Target, protein TusB from Enterobacterales: MLHTLRHSPFQCDFSALLRMLGPDDDLLMLEDGVIAALSATESLRALQASGAALFALGDDLVARGLSRYIPVEIRLVDYNGFVALAVKNPQQMVW

Starting nanobody (VHH): QVQLVESGGGLVQPGGSLRLSCAASRSFSRKTIIGWYRQAPGKERESVASHSDIGAPRYADSVKGRFTISRDNAKNTVYLQMNSLKPEDTAVYYCTTSYFSSIDESWGQGTQVTVSS

Predicted structure:
Amino acid sequence: MLHTLRHSPFQCDFSALLRMLGPDDDLLMLEDGVIAALSATESLRALQASGAALFALGDDLVARGLSRYIPVEIRLVDYNGFVALAVKNPQQMVW
Amino acid sequence: QVQLVESGGGLVQPGGSLRLSCAASRSFSRKTIIGWYRQAPGKERESVASHSDIGAPRYADSVKGRFTISRDNAKNTVYLQMNSLKPEDTAVYYCTTSYFSSIDESWGQGTQVTVSS
């Protein structure tokens, strides 16, 4: 399943997202959701523990000045990469 | 399809240095993401370093301050400078490329790095 996180973990039901994420899932962080990927945060540690593949939209990181605070494990994509994730996953959930 | 060939691995004493090279069969673009992964025997493959055009290089915590990723676009080559090597750095090192526009990755065949006294 593809999960898209558009809101900061402080502005959505992040615990519900964490309960649904598993090793077969992809998570794309975009818009304010890229805040969940910041190094040395509890949100990042929890996401990494889920076993899901973690992606972030590069343009949203650049726009927020966050590119240097994202750990090496987070895959970066553009909007075409987002389309590739959507094609891969028959079901999607928005957060 | 990009072909990647790693070189520069070998046996080195603790505290030593190695420079890994990765030659690509095609030119890198602004959308190219270059990476290094490593896999030690009996362990899962892990990200070591990543380089793209949208920011500073990113590193695993275990190698920060010791390893430096760089690229030479004129030579279609990626480098990993590894300093202050430890026995824990012993692994097969793989060069990778991907693109912002895709989720697929291209991988080299790997080069062995052994750090032993």

The site centred on the target's strand residues Arg75, Leu76 and Val77, flanked by Phe55, by loop residues from Ser67 to Asp78, and by helices carrying Gly58, Val62, Ala84 and Leu85. The nanobody, numbered sequentially rather than by an antibody scheme, met it mainly through Ile54 and Arg58 in CDR2 and Phe100 and Ile103 in CDR3. Its Lys31 and Glu105 formed salt bridges with the target's Asp78 and Arg75, respectively.

All structures and effects here were computed, and none was measured by experiment. Each mutant was made from, and compared with, the best design so far, called the incumbent.

## Mutant 1: CDR2 and CDR3

Once serine 50 to glycine, isoleucine 54 to tyrosine, serine 101 to glutamine and glutamate 105 to proline were introduced, the nanobody became a much weaker predicted binder. It could not be placed reliably on the target. Proline could not replace Glu105's salt bridge to the target's Arg75, and tyrosine may have crowded Ile54's spot against the target's Gly58, Val62 and Leu76, but neither change was isolated.

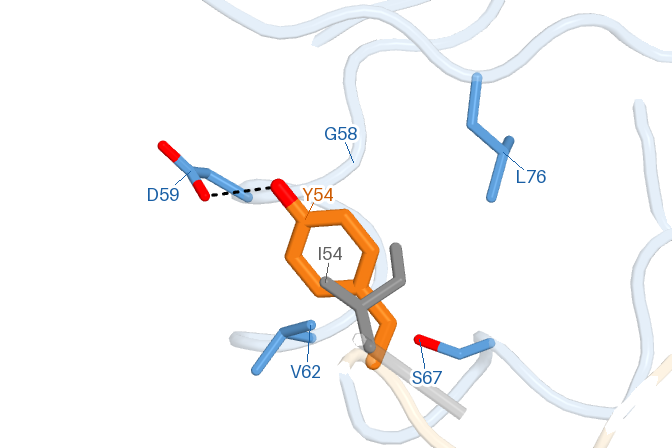
Isoleucine 54 to tyrosine near the target's Gly58, Val62 and Leu76, with the old side chain gray, the new one orange and target residues blue. Dashes in these pictures mark polar contacts in a single prediction; the text goes by what most predictions agree on, which may be fewer bonds.

## Mutant 2: three serines and Ile54

With serine 50 to glutamate, isoleucine 54 to valine, serine 101 to threonine and serine 102 to isoleucine, predicted recognition of the target was poorer. No dependable binding mode emerged. The serines had only grazed the target, so larger residues may have lacked room, while valine shortened a side chain that had packed against it.

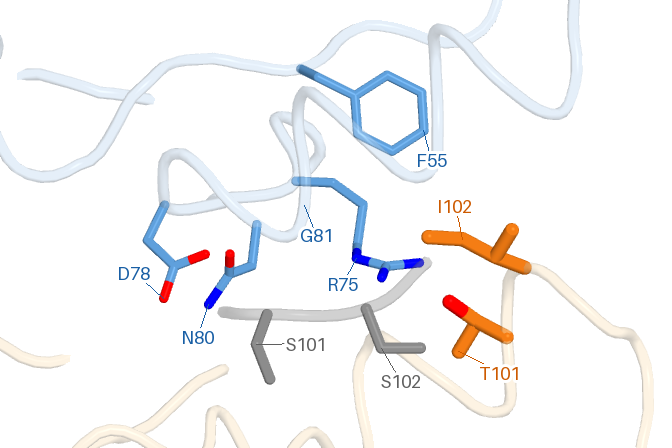
Serine 102 to isoleucine and serine 101 to threonine, overlaid on the earlier pose near the target's Arg75, Asp78 and Gly81.

## Mutant 3: positions 50, 100, 102 and 104

Scoring serine 50 to glycine, phenylalanine 100 to glycine, serine 102 to glutamine and aspartate 104 to proline suggested much poorer binding. The complex was too uncertain to read. Of the original residues, only Phe100 had made substantial contact, lying against the target's Leu76, Val77 and Asp78. Losing its ring was a plausible cause, though glycine and proline could also have reshaped the loop.

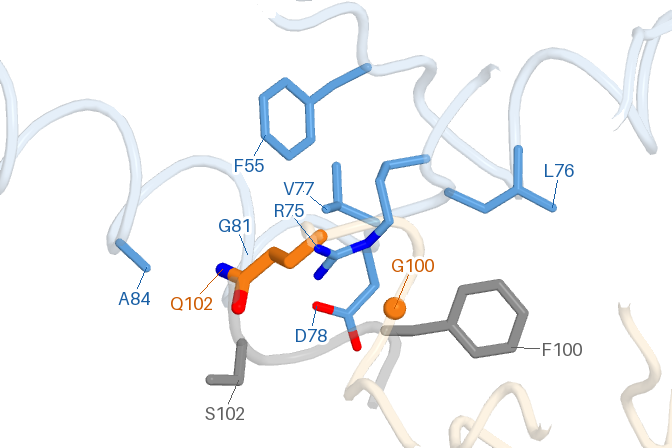
Phenylalanine 100 to glycine and serine 102 to glutamine, overlaid on the earlier pose beside the target's Arg75 to Asp78.

## Mutant 4: position 98

Once serine 98 to phenylalanine was introduced, the nanobody became a weaker binder in the model. Ser98 had just brushed the target's Arg75. A ring offered more surface for packing, but the mutant had no trustworthy pose, so contacts could not explain the result.

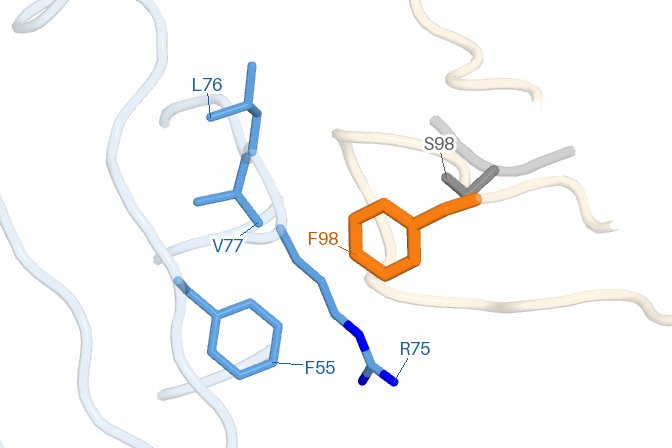
Serine 98 to phenylalanine near the target's Phe55, Arg75 and Val77.

## Mutant 5: position 54

In the isoleucine 54 to valine variant, computed recognition was poorer, and the placement was again uncertain. Valine is isoleucine less one carbon, which suggested that this design relied on a close fit against the target's Gly58, Val62 and Leu76.

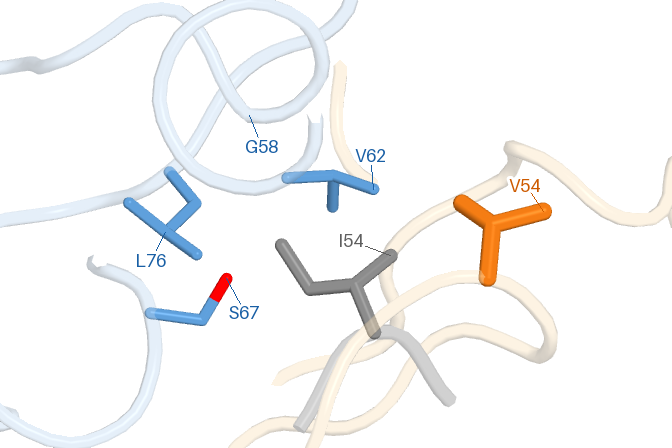
Isoleucine 54 to valine beside the target's Gly58, Val62, Ser67 and Leu76.

## Mutant 6: positions 55, 101, 104 and 105

Scoring glycine 55 to glutamate, serine 101 to phenylalanine, aspartate 104 to asparagine and glutamate 105 to glycine pointed to poorer binding. The model settled on no clear arrangement. The mutations removed the acid paired with the target's Arg75 and added bulk where Ser101 had skirted the target's Asp78, Asn80 and Gly81. Either could have contributed.

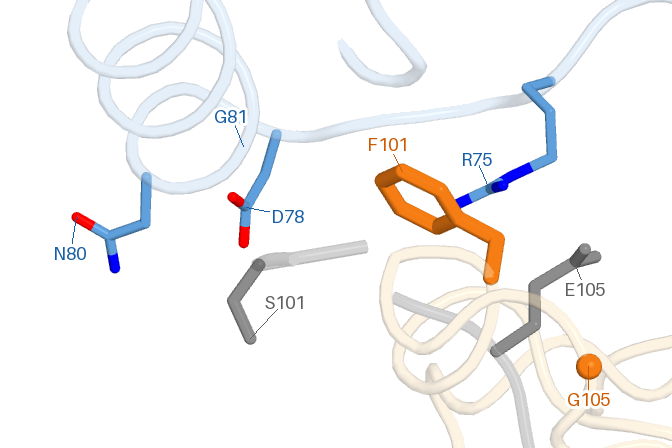
Serine 101 to phenylalanine and glutamate 105 to glycine, overlaid on the earlier pose near the target's Arg75, Asp78 and Asn80.

## Mutant 7: two isoleucines

Once isoleucine 33 to methionine and isoleucine 54 to leucine were introduced, the nanobody was expected to bind more weakly. Both isoleucines had rested on the target's Leu76, and the mutant had no convincing pose. Since both replacements were also hydrophobic, shape probably mattered here as well.

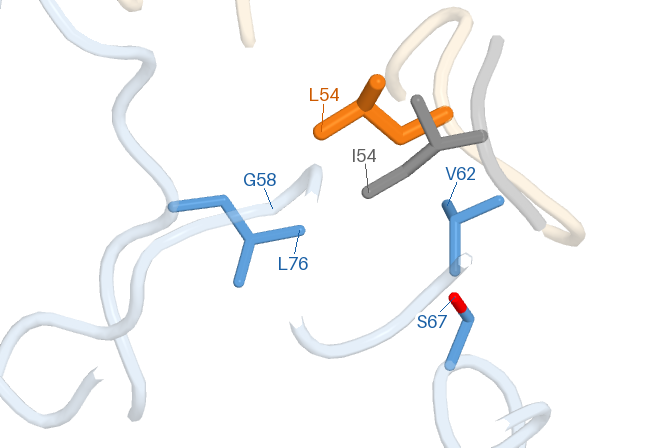
Isoleucine 54 to leucine near the target's Gly58, Val62 and Leu76.

## Mutant 8: position 56

In the alanine 56 to proline variant, predicted recognition was far better. Ala56 had made no lasting contact, whereas Pro56 packed against the target's Arg68. Proline also restricts the backbone and may have held CDR2 in a shape suited to the site. This mutant became the incumbent.

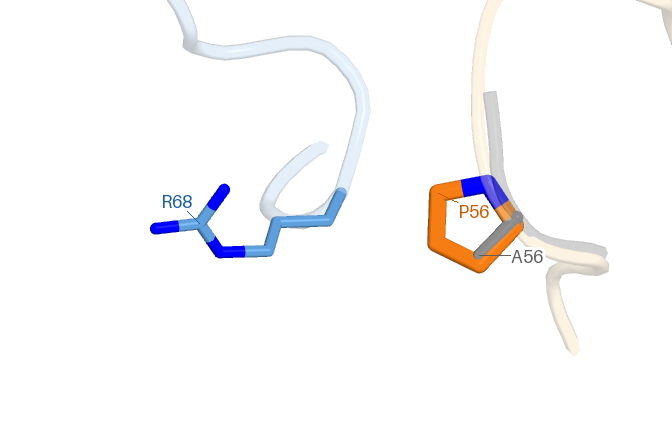
Alanine 56 to proline beside the target's Arg68.

## Mutant 9: position 100

Scoring phenylalanine 100 to isoleucine suggested poorer binding. Isoleucine kept the packing on the target's Leu76, Val77 and Asp78 and the backbone hydrogen bond with Asp78, and the nanobody's Ser101 gained a hydrogen bond to that aspartate. However, Ile54 lost the target's Val62 and Ile103 lost the target's Phe55, so the cost may have arisen away from the mutation.

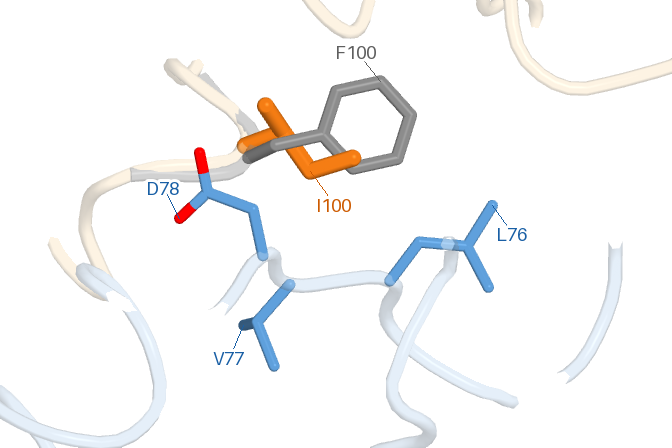
Phenylalanine 100 to isoleucine against the target's Leu76, Val77 and Asp78.

## Mutant 10: all three CDRs

Once phenylalanine 28 to leucine, glycine 55 to tyrosine, serine 98 to phenylalanine and phenylalanine 100 to isoleucine were introduced, the nanobody became a tighter predicted binder and the new incumbent. Where glycine had only brushed the target's Ser67, Tyr55 covered the target's Gly58, Val62 and Leu76, taking over the first two from Ile54. Phe98 lay against the target's Phe55, Arg75 and Val77, a patch where a ring can meet both nonpolar groups and the flat face of an arginine.

Ile100 kept its predecessor's contacts, and Leu28 stayed clear of the target. Ser101 gained hydrogen bonds to the target's Asp78 and Gly81, and Pro56 reached the target's Ser67, while Ile33 lost its packing. Phe98 and Ile100 had each fared worse alone in earlier designs, so their effects seemed to depend on context, and no single mutation could take the credit.

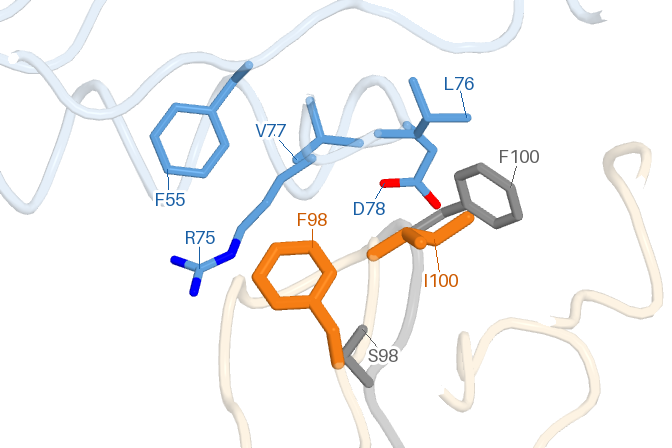
Phenylalanine 100 to isoleucine and serine 98 to phenylalanine along the target's Phe55 and Arg75 to Asp78.

## Mutant 11: positions 98 and 105

In the variant with phenylalanine 98 to aspartate and glutamate 105 to glutamine, modelled recognition was far poorer. Asp98 took over the salt bridge to the target's Arg75, which Gln105 merely rested on. The ring's packing disappeared, along with Lys31's salt bridge and Ser101's backbone bond to the target's Gly81. A relocated charge pair apparently could not make up for these losses.

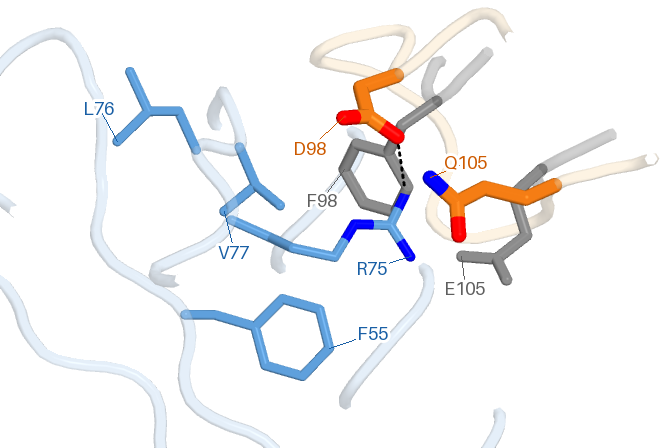
Phenylalanine 98 to aspartate and glutamate 105 to glutamine near the target's Phe55, Arg75 and Val77.

## Mutant 12: positions 59 and 105

Scoring tyrosine 59 to isoleucine with glutamate 105 to tyrosine indicated poorer binding. Position 59 only grazed the target's Val72 either way. Tyr105 packed on and hydrogen-bonded to the target's Arg75 but lacked glutamate's negative charge, making the lost salt bridge the likelier cause.

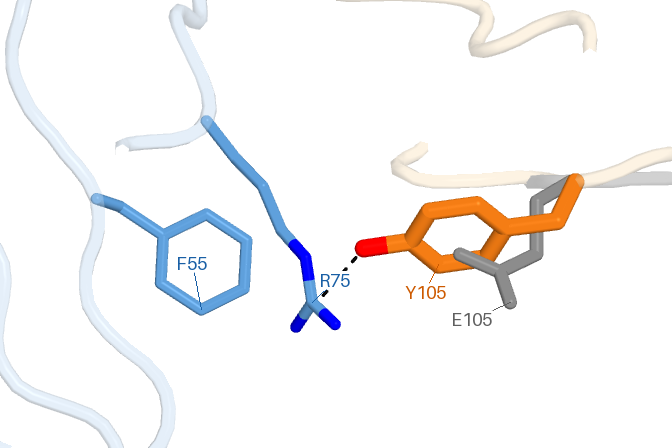
Glutamate 105 to tyrosine near the target's Phe55 and Arg75.

## Mutant 13: position 58

Once arginine 58 to asparagine was introduced, predicted binding weakened. Arg58 had hydrogen-bonded to the target's backbone at Pro71 and Ile74 while lying across Val72 and Leu76. Asn58 bonded to the target's Ile70 backbone instead and kept only the Val72 packing. Arginine's length and several hydrogen-bond donors probably suited this loop better.

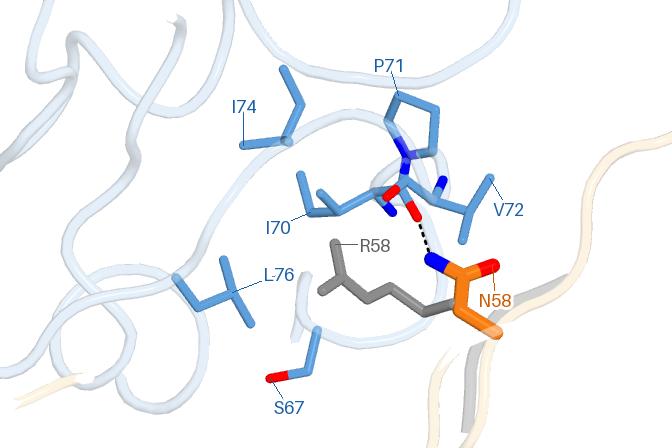
Arginine 58 to asparagine beside the target's Ile70, Pro71, Val72 and Ile74.

## Mutant 14: positions 30, 52, 55 and 100

With arginine 30 to serine, serine 52 to valine, tyrosine 55 to phenylalanine and isoleucine 100 to leucine, computed recognition was much poorer. Phe55 of the nanobody left the target's Gly58, kept Val62 and Leu76, and reached Leu61 and Ser67. Leu100 preserved the old contacts, Val52 skimmed the target's Leu76, and position 30 remained out of contact. Ile33 regained its packing, but Phe98 lost the target's Phe55. These modest shifts did not clearly explain so large a drop.

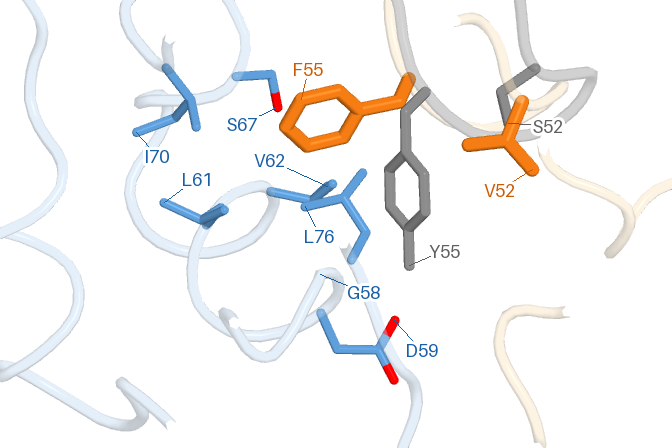
Tyrosine 55 to phenylalanine and serine 52 to valine near the target's Gly58, Leu61, Val62 and Leu76.

## Mutant 15: positions 58, 98, 103 and 105

Scoring arginine 58 to tryptophan, phenylalanine 98 to leucine, isoleucine 103 to phenylalanine and glutamate 105 to aspartate suggested far poorer binding. No credible complex was found. Every replaced residue had engaged the target, including Ile103 on the helix bearing Ala84 and Leu85, so the loss could not be traced to any one.

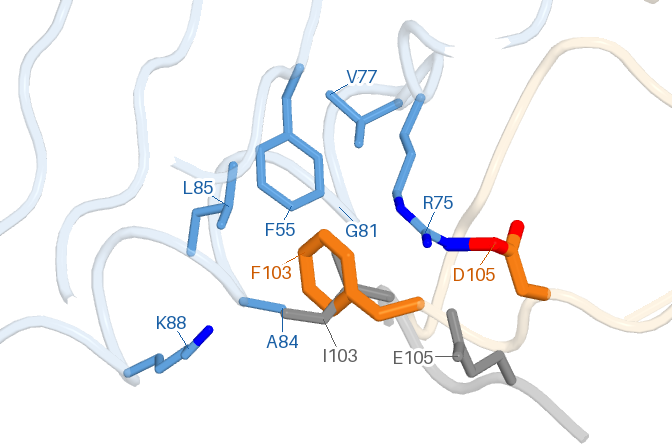
Isoleucine 103 to phenylalanine and glutamate 105 to aspartate near the target's Arg75, Ala84 and Leu85.

## Mutant 16: position 33

Once isoleucine 33 to glutamine was introduced, the nanobody became a weaker binder by prediction. Ile33 had only lightly touched the target's Leu76, while Gln33 hydrogen-bonded to that residue's backbone. The bond may not have repaid the cost of stripping water from a polar amide.

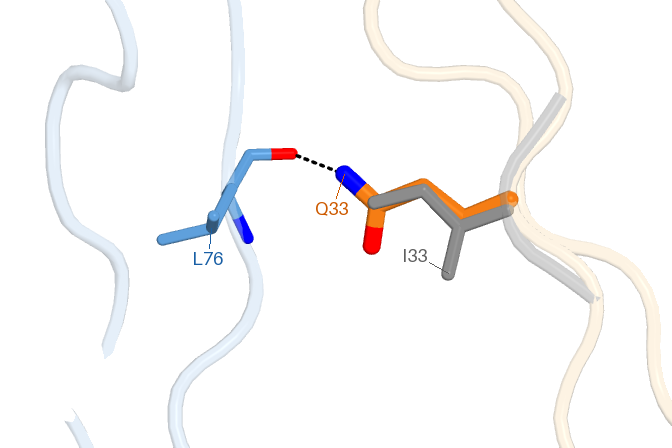
Isoleucine 33 to glutamine beside the target's Leu76.

## Mutant 17: positions 58, 98, 100 and 101

In the variant with arginine 58 to tyrosine, phenylalanine 98 to alanine, isoleucine 100 to valine and serine 101 to leucine, predicted recognition was far poorer. Its position on the target was unresolved. It had given up Arg58's hydrogen-bonding head, Phe98's ring and Ser101's hydroxyl together, probably weakening several parts of the interface.

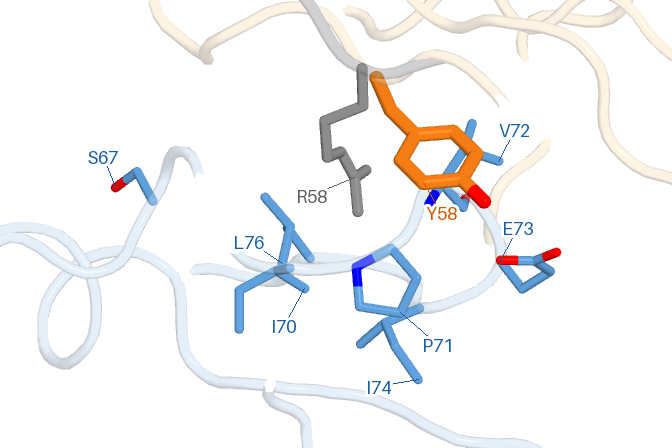
Arginine 58 to tyrosine, overlaid on the earlier pose beside the target's Pro71, Val72 and Ile74.

## Mutant 18: positions 33 and 100

Scoring isoleucine 33 to valine with isoleucine 100 to valine suggested poorer binding. Val33 no longer reached the target's Leu76, while Val100 kept the same partners and backbone bond. The shorter side chains may simply have filled the interface less well.

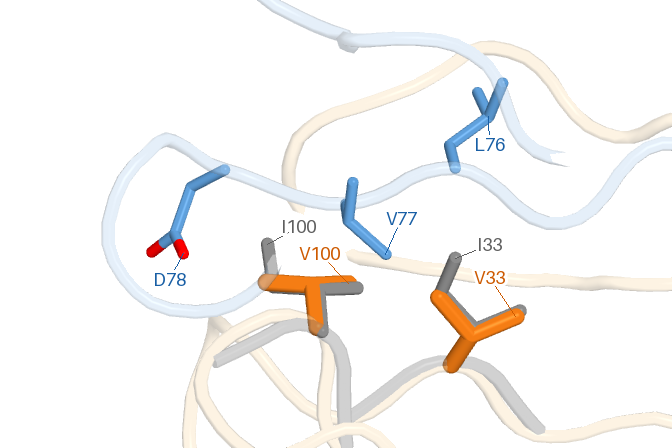
Isoleucine 100 to valine and isoleucine 33 to valine near the target's Leu76, Val77 and Asp78.

## Mutant 19: positions 57 and 102

Once proline 57 to lysine and serine 102 to threonine were introduced, the nanobody became a tighter predicted binder and replaced the incumbent. Position 57 made no persistent contact before or after. Ser102 had grazed the target's Gly81 and Ala84, and Thr102 grazed only Ala84. The contacts did not account for the gain.

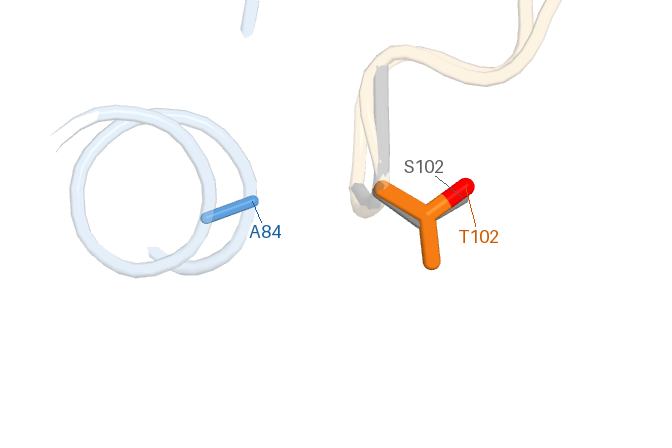
Serine 102 to threonine near the target's Ala84.

## The resulting design

Mutant 19 was the best overall, with a confidently modelled interface and far better predicted binding than the start. It carried Leu28, Tyr55, Pro56, Lys57, Phe98, Ile100 and Thr102.

Final sequence: QVQLVESGGGLVQPGGSLRLSCAASRSLSRKTIIGWYRQAPGKERESVASHSDIYPKRYADSVKGRFTISRDNAKNTVYLQMNSLKPEDTAVYYCTTFYISTIDESWGQGTQVTVSS

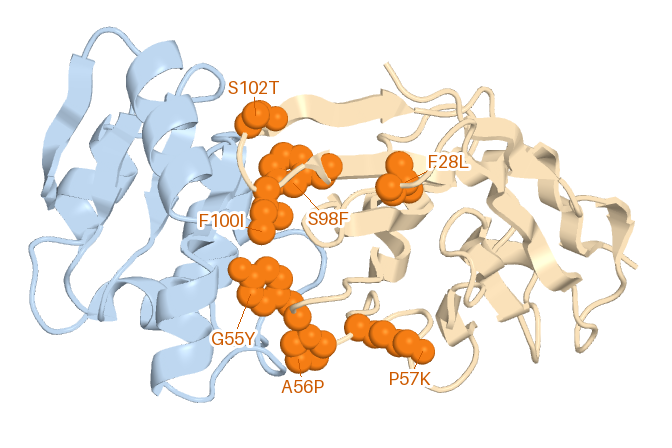
The whole final complex, with the target pale blue, the nanobody pale orange and side chains that differ from the start as orange spheres.

## What this target wanted

The predictions favored nonpolar coverage of the target's central strand and its flanking helices. Tyrosine at nanobody position 55 covered the target's Gly58, Val62 and Leu76, and phenylalanine at 98 covered the target's Phe55, Arg75 and Val77. Isoleucine at 100 lay along the target's Leu76 to Asp78, and isoleucine at 103 met its Ala84 and Leu85. Positions 55, 98 and 100 were favored as a combination. Proline at 56, against the target's Ser67 and Arg68, gave the only gain traceable to one mutation.

Around this packing, the predictions favored keeping arginine at 58 for the backbone of the target's loop, glutamate at 105 for the target's Arg75, and lysine at 31 and a small serine at 101 for its Asp78. They disfavored shortening Arg58, removing the charge at 105, giving up the ring at 98 once it was seated, and making Ile33 polar or trimming the isoleucines, although much of that evidence came from combined mutations. A new hydrogen bond or salt bridge was no assurance of better predicted binding when it replaced an existing fit.